# Designing a minibinder against DivIVA

Our target is the cell division protein DivIVA from Bifidobacteriaceae, or possibly one domain of it: MAYPMFPLVSAPASYMPVPVDLVLRLASFTLAHPGEPGGLTADEVRHLNLPCGSYGYESEAVDDWLDELADQLEKRR

We start from this 68-residue minibinder: RPRRQRRPPSAVRNPVFAYVLAPARDPSAPFPPSLDRDDPEVREALEEYSVLGPILARLFAREAALAQ

This is the structural model for those sequences.
């Protein structure tokens, strides 16, 4: 998976960027180090909730990327 | 089973998230004094971030180990 570039928007329920960026850091570790403990699991990615604001990353783009990540993690088992 | 949700900001959810981040980095961080831990809305917000909190804790522990 390529590292994402999410649009910044002023819209209700936009994802706050910092928590998204933190999750992306652990996602990058997980993809680069399959089998190492401490990485993300597909179940975690599908069920995590992120804080929202009125400005931030477009939520559909983030959700779509996370759904694809979860699919990739499940395939790599 | 919990599912990913997109809920708008609120006077409860914003401080609860800040608290969830603080325990991931500093387990001694105080619970927000303006919030009642027994309030059902506060407890619901804590449950909302119950997956994110452990994820951030693992990330921060890993980054701390790398900084040594």
């Amino acid at each position: 998976m390529a590292y994402p570039m999410f649009p910044l928007v002023s819209a209700p329920a936009s994802y706050m960027p910092v928590p998204v960026d933190l999750v992306l850091r652990l996602a990058s570790f997980t993809l680069a180090h399959p089998g190492e403990p401490g990485g993300l699991t597909a179940d975690e990615v599908r069920h995590l909730n992120l804080p929202c604001g009125s400005y931030g990353y477009e939520s559909e783009a983030v959700d779509d990327w996370l759904d694809e990540l979860a699919d990739q993690l499940e395939k790599r088992r | 089973r919990p599912r990913r949700q997109r809920r708008p900001p609120s006077a409860v959810r914003n401080p609860v998230f800040a608290y969830v981040l603080a325990p991931a980095r500093d387990p001694s961080a105080p619970f927000p004094p303006s919030l009642d831990r027994d309030d059902p809305e506060v407890r619901e917000a804590l449950e909302e971030y119950s997956v994110l909190g452990p994820i951030l804790a693992r990330l921060f522990a890993r980054e701390a180990a790398l900084a040594q």

The site combines a hydrophobic helical surface around target L22 and L26, a loop running through N49 and P51, and an acidic patch at D63 and D67. The binder meets it mainly with its second helix and an arginine-rich N-terminal loop. Every structure and every binding outcome here is a computational prediction, with nothing measured. Each trial makes one substitution in the best design so far, the incumbent, and is compared with it.

Trial 1. We begin with E to R at position 63, and the predicted affinity declines sharply. In the incumbent, this glutamate on the second helix forms a salt bridge with target R25. With arginine, the binder cannot be placed reliably, plausibly because two positive charges would now face each other. We keep the glutamate.

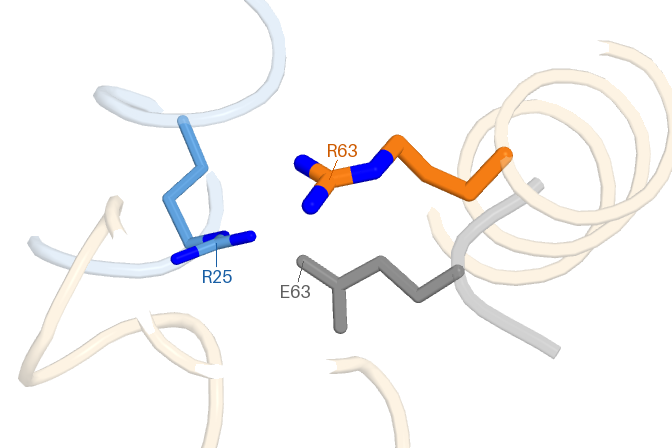
E to R at position 63 beside target R25, with the old side chain in gray, the new one in orange and target residues in blue. Only one of the repeated predictions is pictured each time, with dashes for its possible hydrogen bonds; the text goes by what most predictions agree on, which may be fewer bonds.

Trial 2. For the binder in complex with the target, L to I at position 52 is predicted to enhance affinity. Leucine, on the second helix, rests against target L50; isoleucine keeps that contact and also reaches V23. Branching closer to the backbone may fit this hydrophobic surface better. The variant becomes the incumbent.

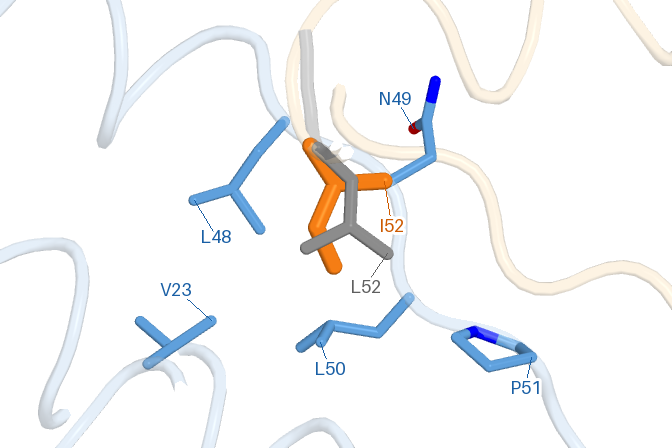
L to I at position 52, with target V23, L48, N49, L50 and P51.

Trial 3. So here's the deal with Y to F at position 49: it is predicted to bind about the same. The second-helix tyrosine lies against target P51, and phenylalanine touches both P51 and N49. The hydroxyl appears dispensable, but removing it brings no clear gain, so tyrosine stays.

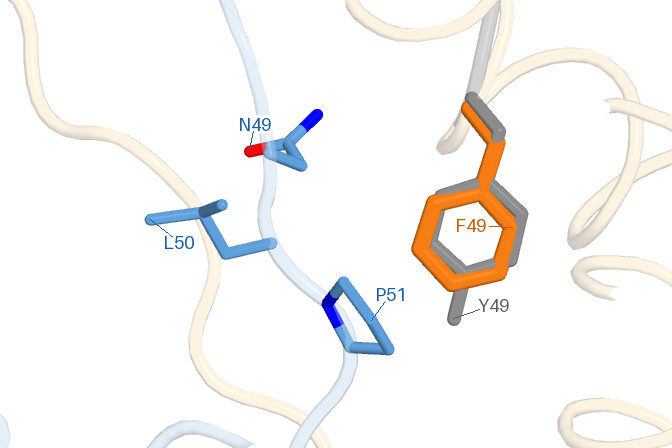
Y to F at position 49, with target N49, L50 and P51.

Trial 4. For P to L at position 9, the computed affinity falls steeply. This proline in the N-terminal loop sits against target G53, and the leucine variant has no dependable bound structure. Proline restricts the backbone, so it may hold the loop in a shape that suits the target. We keep it.

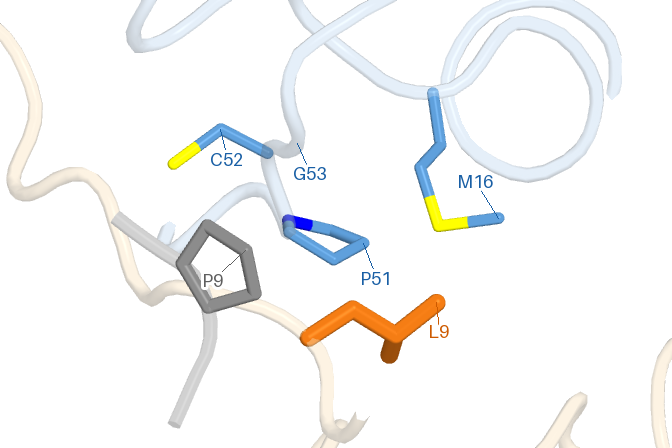
P to L at position 9, with target M16, P51, C52 and G53.

Trial 5. In the modelled complex, R to S at position 4 is affinity-neutral. The loop arginine forms salt bridges with target D63 and D67, hydrogen-bonds to the backbone of V45 and L48, and touches L66. Serine makes no lasting contact, so the contacts do not explain why it is tolerated. The incumbent stands.

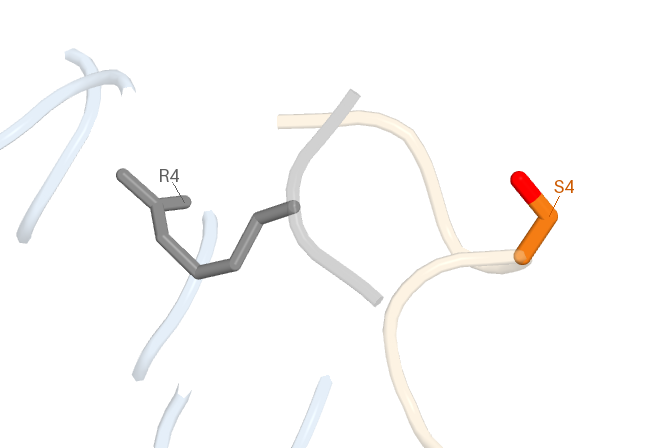
R to S at position 4, with the old binder laid onto the new pose and no target residue close enough to draw.

Trial 6. Here's the deal with R to Y at position 7: we expect it to bind worse. The loop arginine only grazes target C52, and tyrosine brushes C52 and N49. Elsewhere, binder R4 and P9 gain contacts, while binder E48 stops packing against target N49. That loss could matter, though such mixed changes give no clear explanation. Arginine stays.

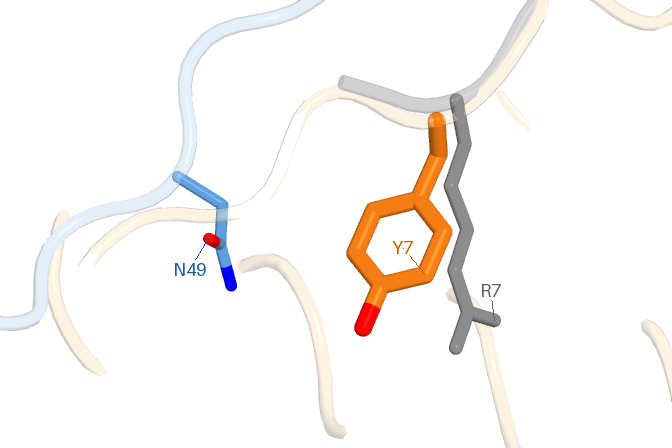
R to Y at position 7, with target N49.

Trial 7. For E to K at position 48, the predicted affinity drops a long way. This second-helix glutamate lies against target N49 and shares a backbone hydrogen bond with it. The lysine variant yields no trustworthy pose. With no salt bridge to lose, the cause is uncertain, although the charge reversal may disturb this junction. We keep the glutamate.

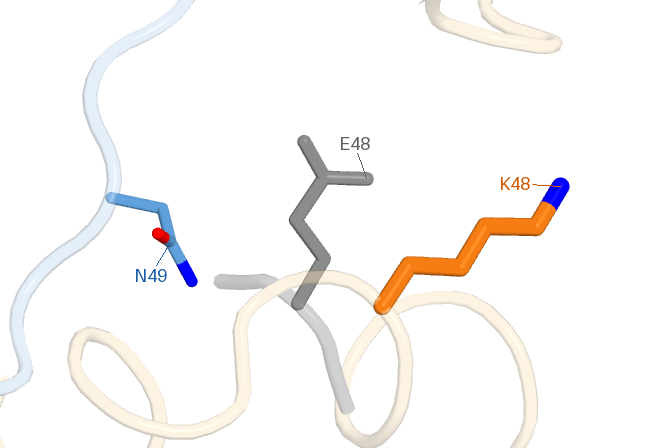
E to K at position 48 beside target N49, with the variant laid onto the earlier design's pose.

Trial 8. In the complex, R to Y at position 6 is predicted to reduce affinity. The loop arginine packs against target Y15 and S59, hydrogen-bonds to S59 and forms a salt bridge with D63. Tyrosine touches more residues, including target A13 and C52, and hydrogen-bonds to D63. The extra packing apparently cannot replace the charge pair and the bond to S59, so arginine stays.

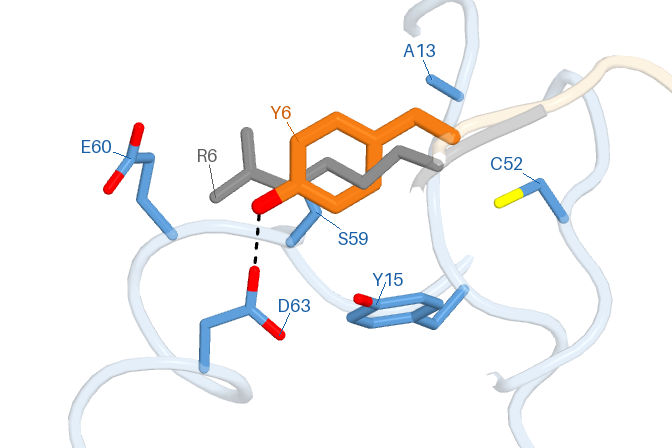
R to Y at position 6, with target A13, Y15, C52, S59, E60 and D63.

Trial 9. So here's the deal with P to I at position 15: it is predicted to bind better. Neither residue, in the binder's first helix, makes sustained contact with the target. Elsewhere, binder R1 now touches target H47, and binder R3 meets target R46 despite their like charges. The benefit may be indirect, since replacing proline restores a backbone NH and could steady the helix. This is our new incumbent.

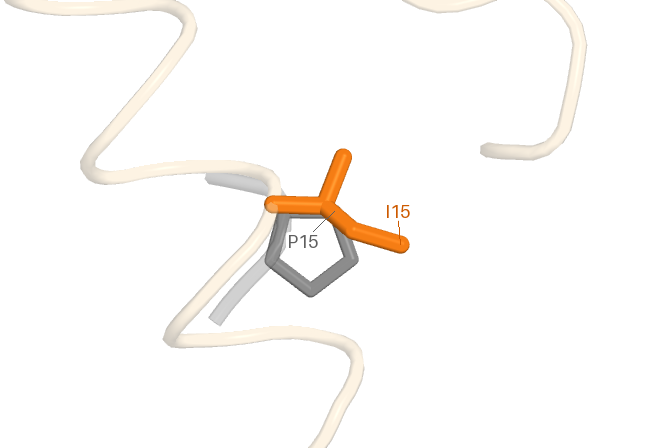
P to I at position 15, with no target residue near enough to draw.

Trial 10. For R to F at position 6, the modelled affinity declines sharply. Phenylalanine lies against target P12, A13 and C52, giving up arginine's contacts with Y15, S59 and D63. Binder R1 and R3 trade their previous contacts for salt bridges with target D67 and D64, evidently without compensating. Unlike tyrosine, this ring offers no hydrogen bond, which may explain the larger penalty. We keep arginine.

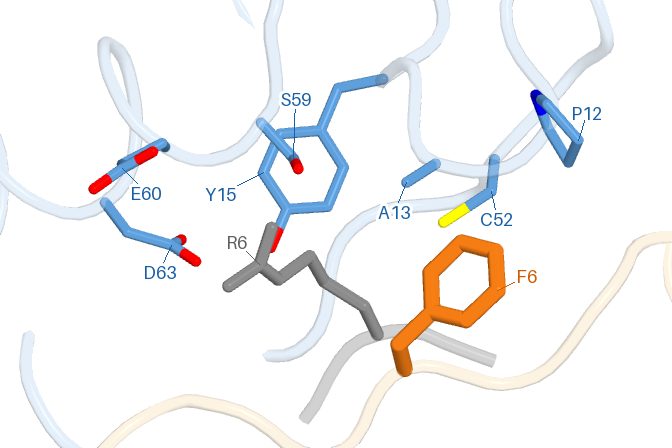
R to F at position 6, with target P12, A13, Y15, C52, S59, E60 and D63.

Trial 11. In the complex, Y to I at position 49 is predicted to be strongly affinity-reducing. The incumbent's tyrosine covers target N49 and P51, whereas the isoleucine variant cannot be positioned with confidence. Flat aromatic rings stack well on proline, and a branched side chain probably cannot reproduce that fit. Tyrosine stays.

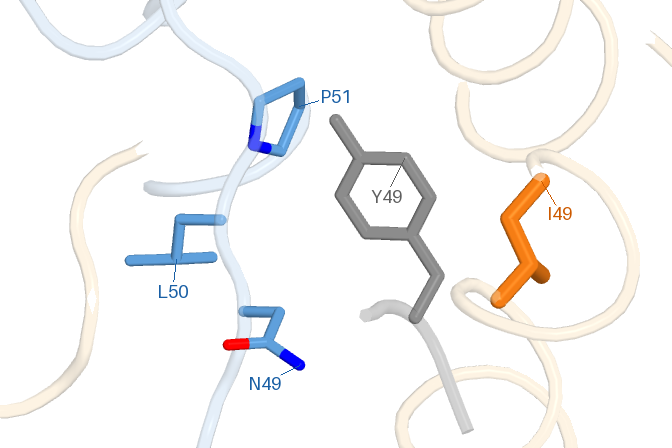
Y to I at position 49, with target N49, L50 and P51.

Trial 12. Now take Y to L at position 49: we expect it to bind far worse. The ring against target N49 and P51 is gone, and again no reliable pose emerges. Leucine suits helices well, so together with the phenylalanine and isoleucine results, this points to a need for the ring itself. The incumbent stands.

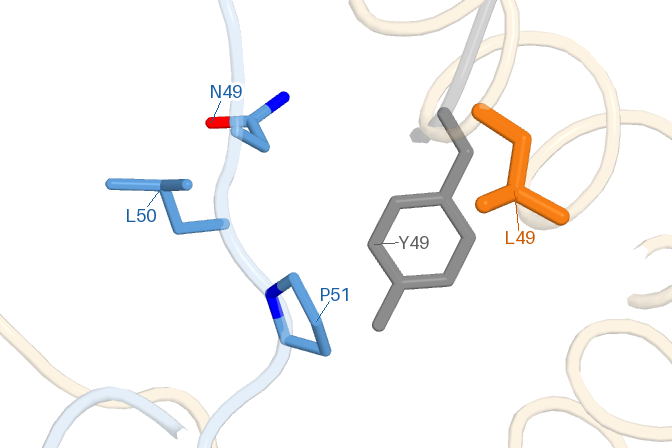
Y to L at position 49, laid onto the earlier design's pose, with target N49, L50 and P51.

Trial 13. For F to M at position 60, the computed affinity falls heavily. Phenylalanine on the second helix presses against target L22, while methionine finds no stable partner. Binder R3 and R4 also lose contacts with target R46. A rigid ring may fill this space better than a flexible chain, and we keep it.

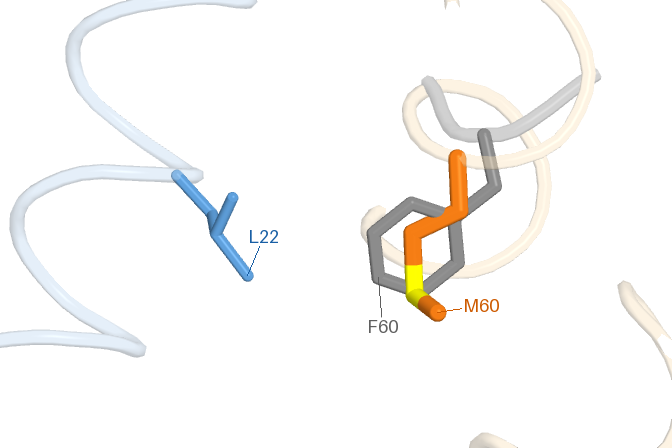
F to M at position 60, with target L22.

Trial 14. In the modelled complex, P to L at position 23 is affinity-enhancing. This first-helix position has no persistent target contact before or after, and binder I52 actually loses its contact with target L50. The contacts therefore do not explain the gain, though leucine may favor the helical fold. The variant becomes the incumbent.

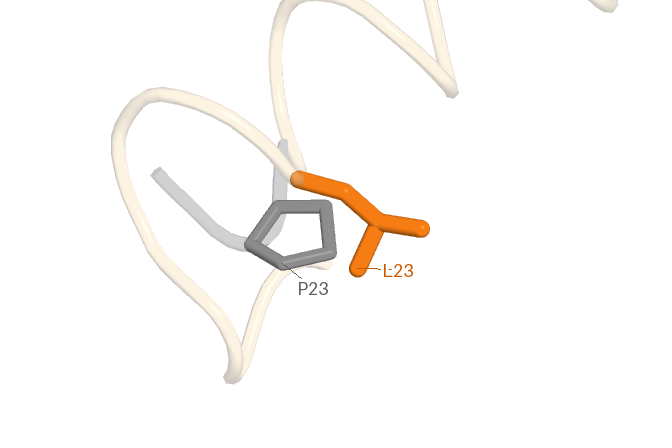
P to L at position 23, with no target residue close enough to show.

Trial 15. Here's the deal with L to D at position 59: it is predicted to bind worse. The second-helix leucine nestles against target L22, R25 and L26. Aspartate exchanges that packing for a salt bridge with R25, against which binder E63 now also packs. The new charge pair seems worth less than the hydrophobic cover, so leucine stays.

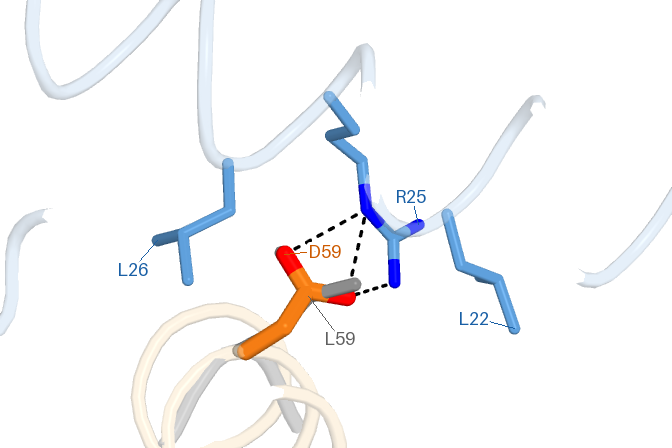
L to D at position 59, with target L22, R25 and L26.

Trial 16. For R to E at position 6, the predicted affinity declines. Glutamate still touches and hydrogen-bonds to target S59, but it loses Y15 and puts a negative charge beside D63. Binder R1 also lets go of target D43 and H47. Repulsion in place of a salt bridge probably hurts, while the surviving hydrogen bond may make this milder than phenylalanine. We keep arginine.

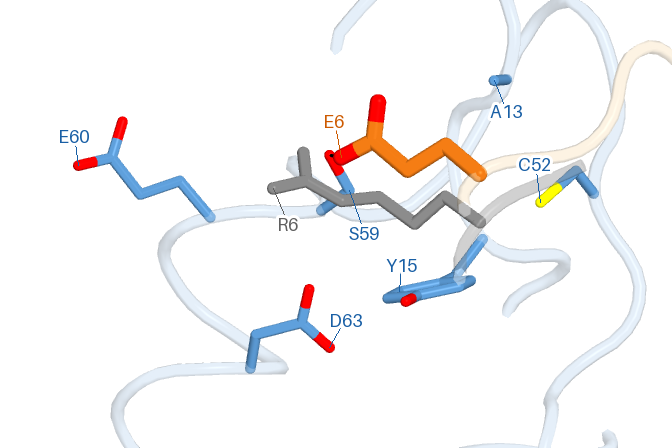
R to E at position 6, with target A13, Y15, C52, S59, E60 and D63.

Trial 17. In the complex, F to V at position 17 is computed to reduce affinity. The first-helix phenylalanine spans target P19 and P51, but valine reaches only P51. Binder R1 and R3 also change charged partners. Valine is probably too small to bridge the two prolines, and phenylalanine stays.

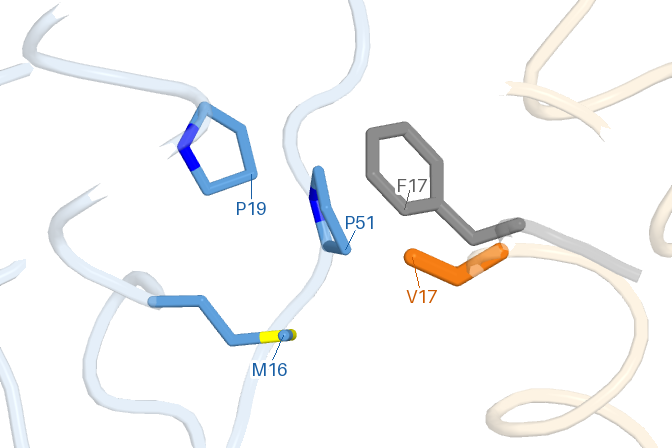
F to V at position 17, with target M16, P19 and P51.

The best design overall carries L to I at position 52, P to I at position 15 and P to L at position 23. Its interface is confidently modelled, and it is predicted to bind far better than the start.

Here is its sequence: RPRRQRRPPSAVRNIVFAYVLALARDPSAPFPPSLDRDDPEVREALEEYSVIGPILARLFAREAALAQ

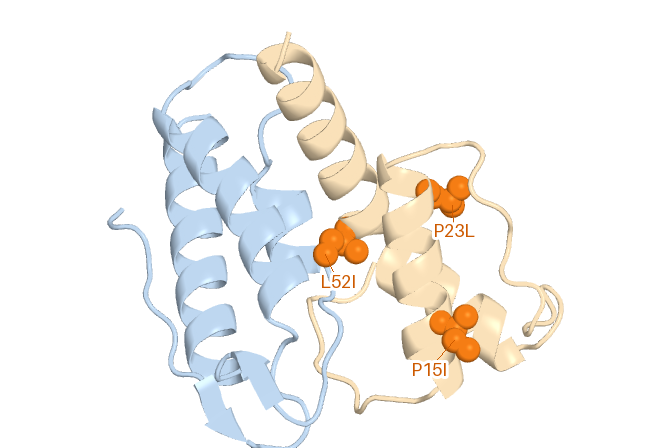
The whole final complex, with the target in pale blue, the binder in pale orange and the side chains that differ from the start as orange spheres.

So what does this target want? On the binder's second helix, the predictions favor an aromatic ring at 49 against target P51, isoleucine at 52 against target V23, and leucine at 59 and phenylalanine at 60 around target L22. They also favor glutamates at 48 and 63, facing target N49 and R25 respectively. On the first helix, they favor phenylalanine at 17 across two target prolines and, away from the interface, isoleucine at 15 and leucine at 23 over proline. In the binder's loop, they favor arginine at 6 for target S59 and D63, arginine at 7 and proline at 9, while position 4 tolerates serine despite arginine's many contacts.

The predictions argue against reversing the charges at binder positions 6, 48 and 63, putting a ring at 6 or 7, trading the rings at 17, 49 and 60 for nonaromatic side chains, and giving up hydrophobic packing at 59 for a salt bridge.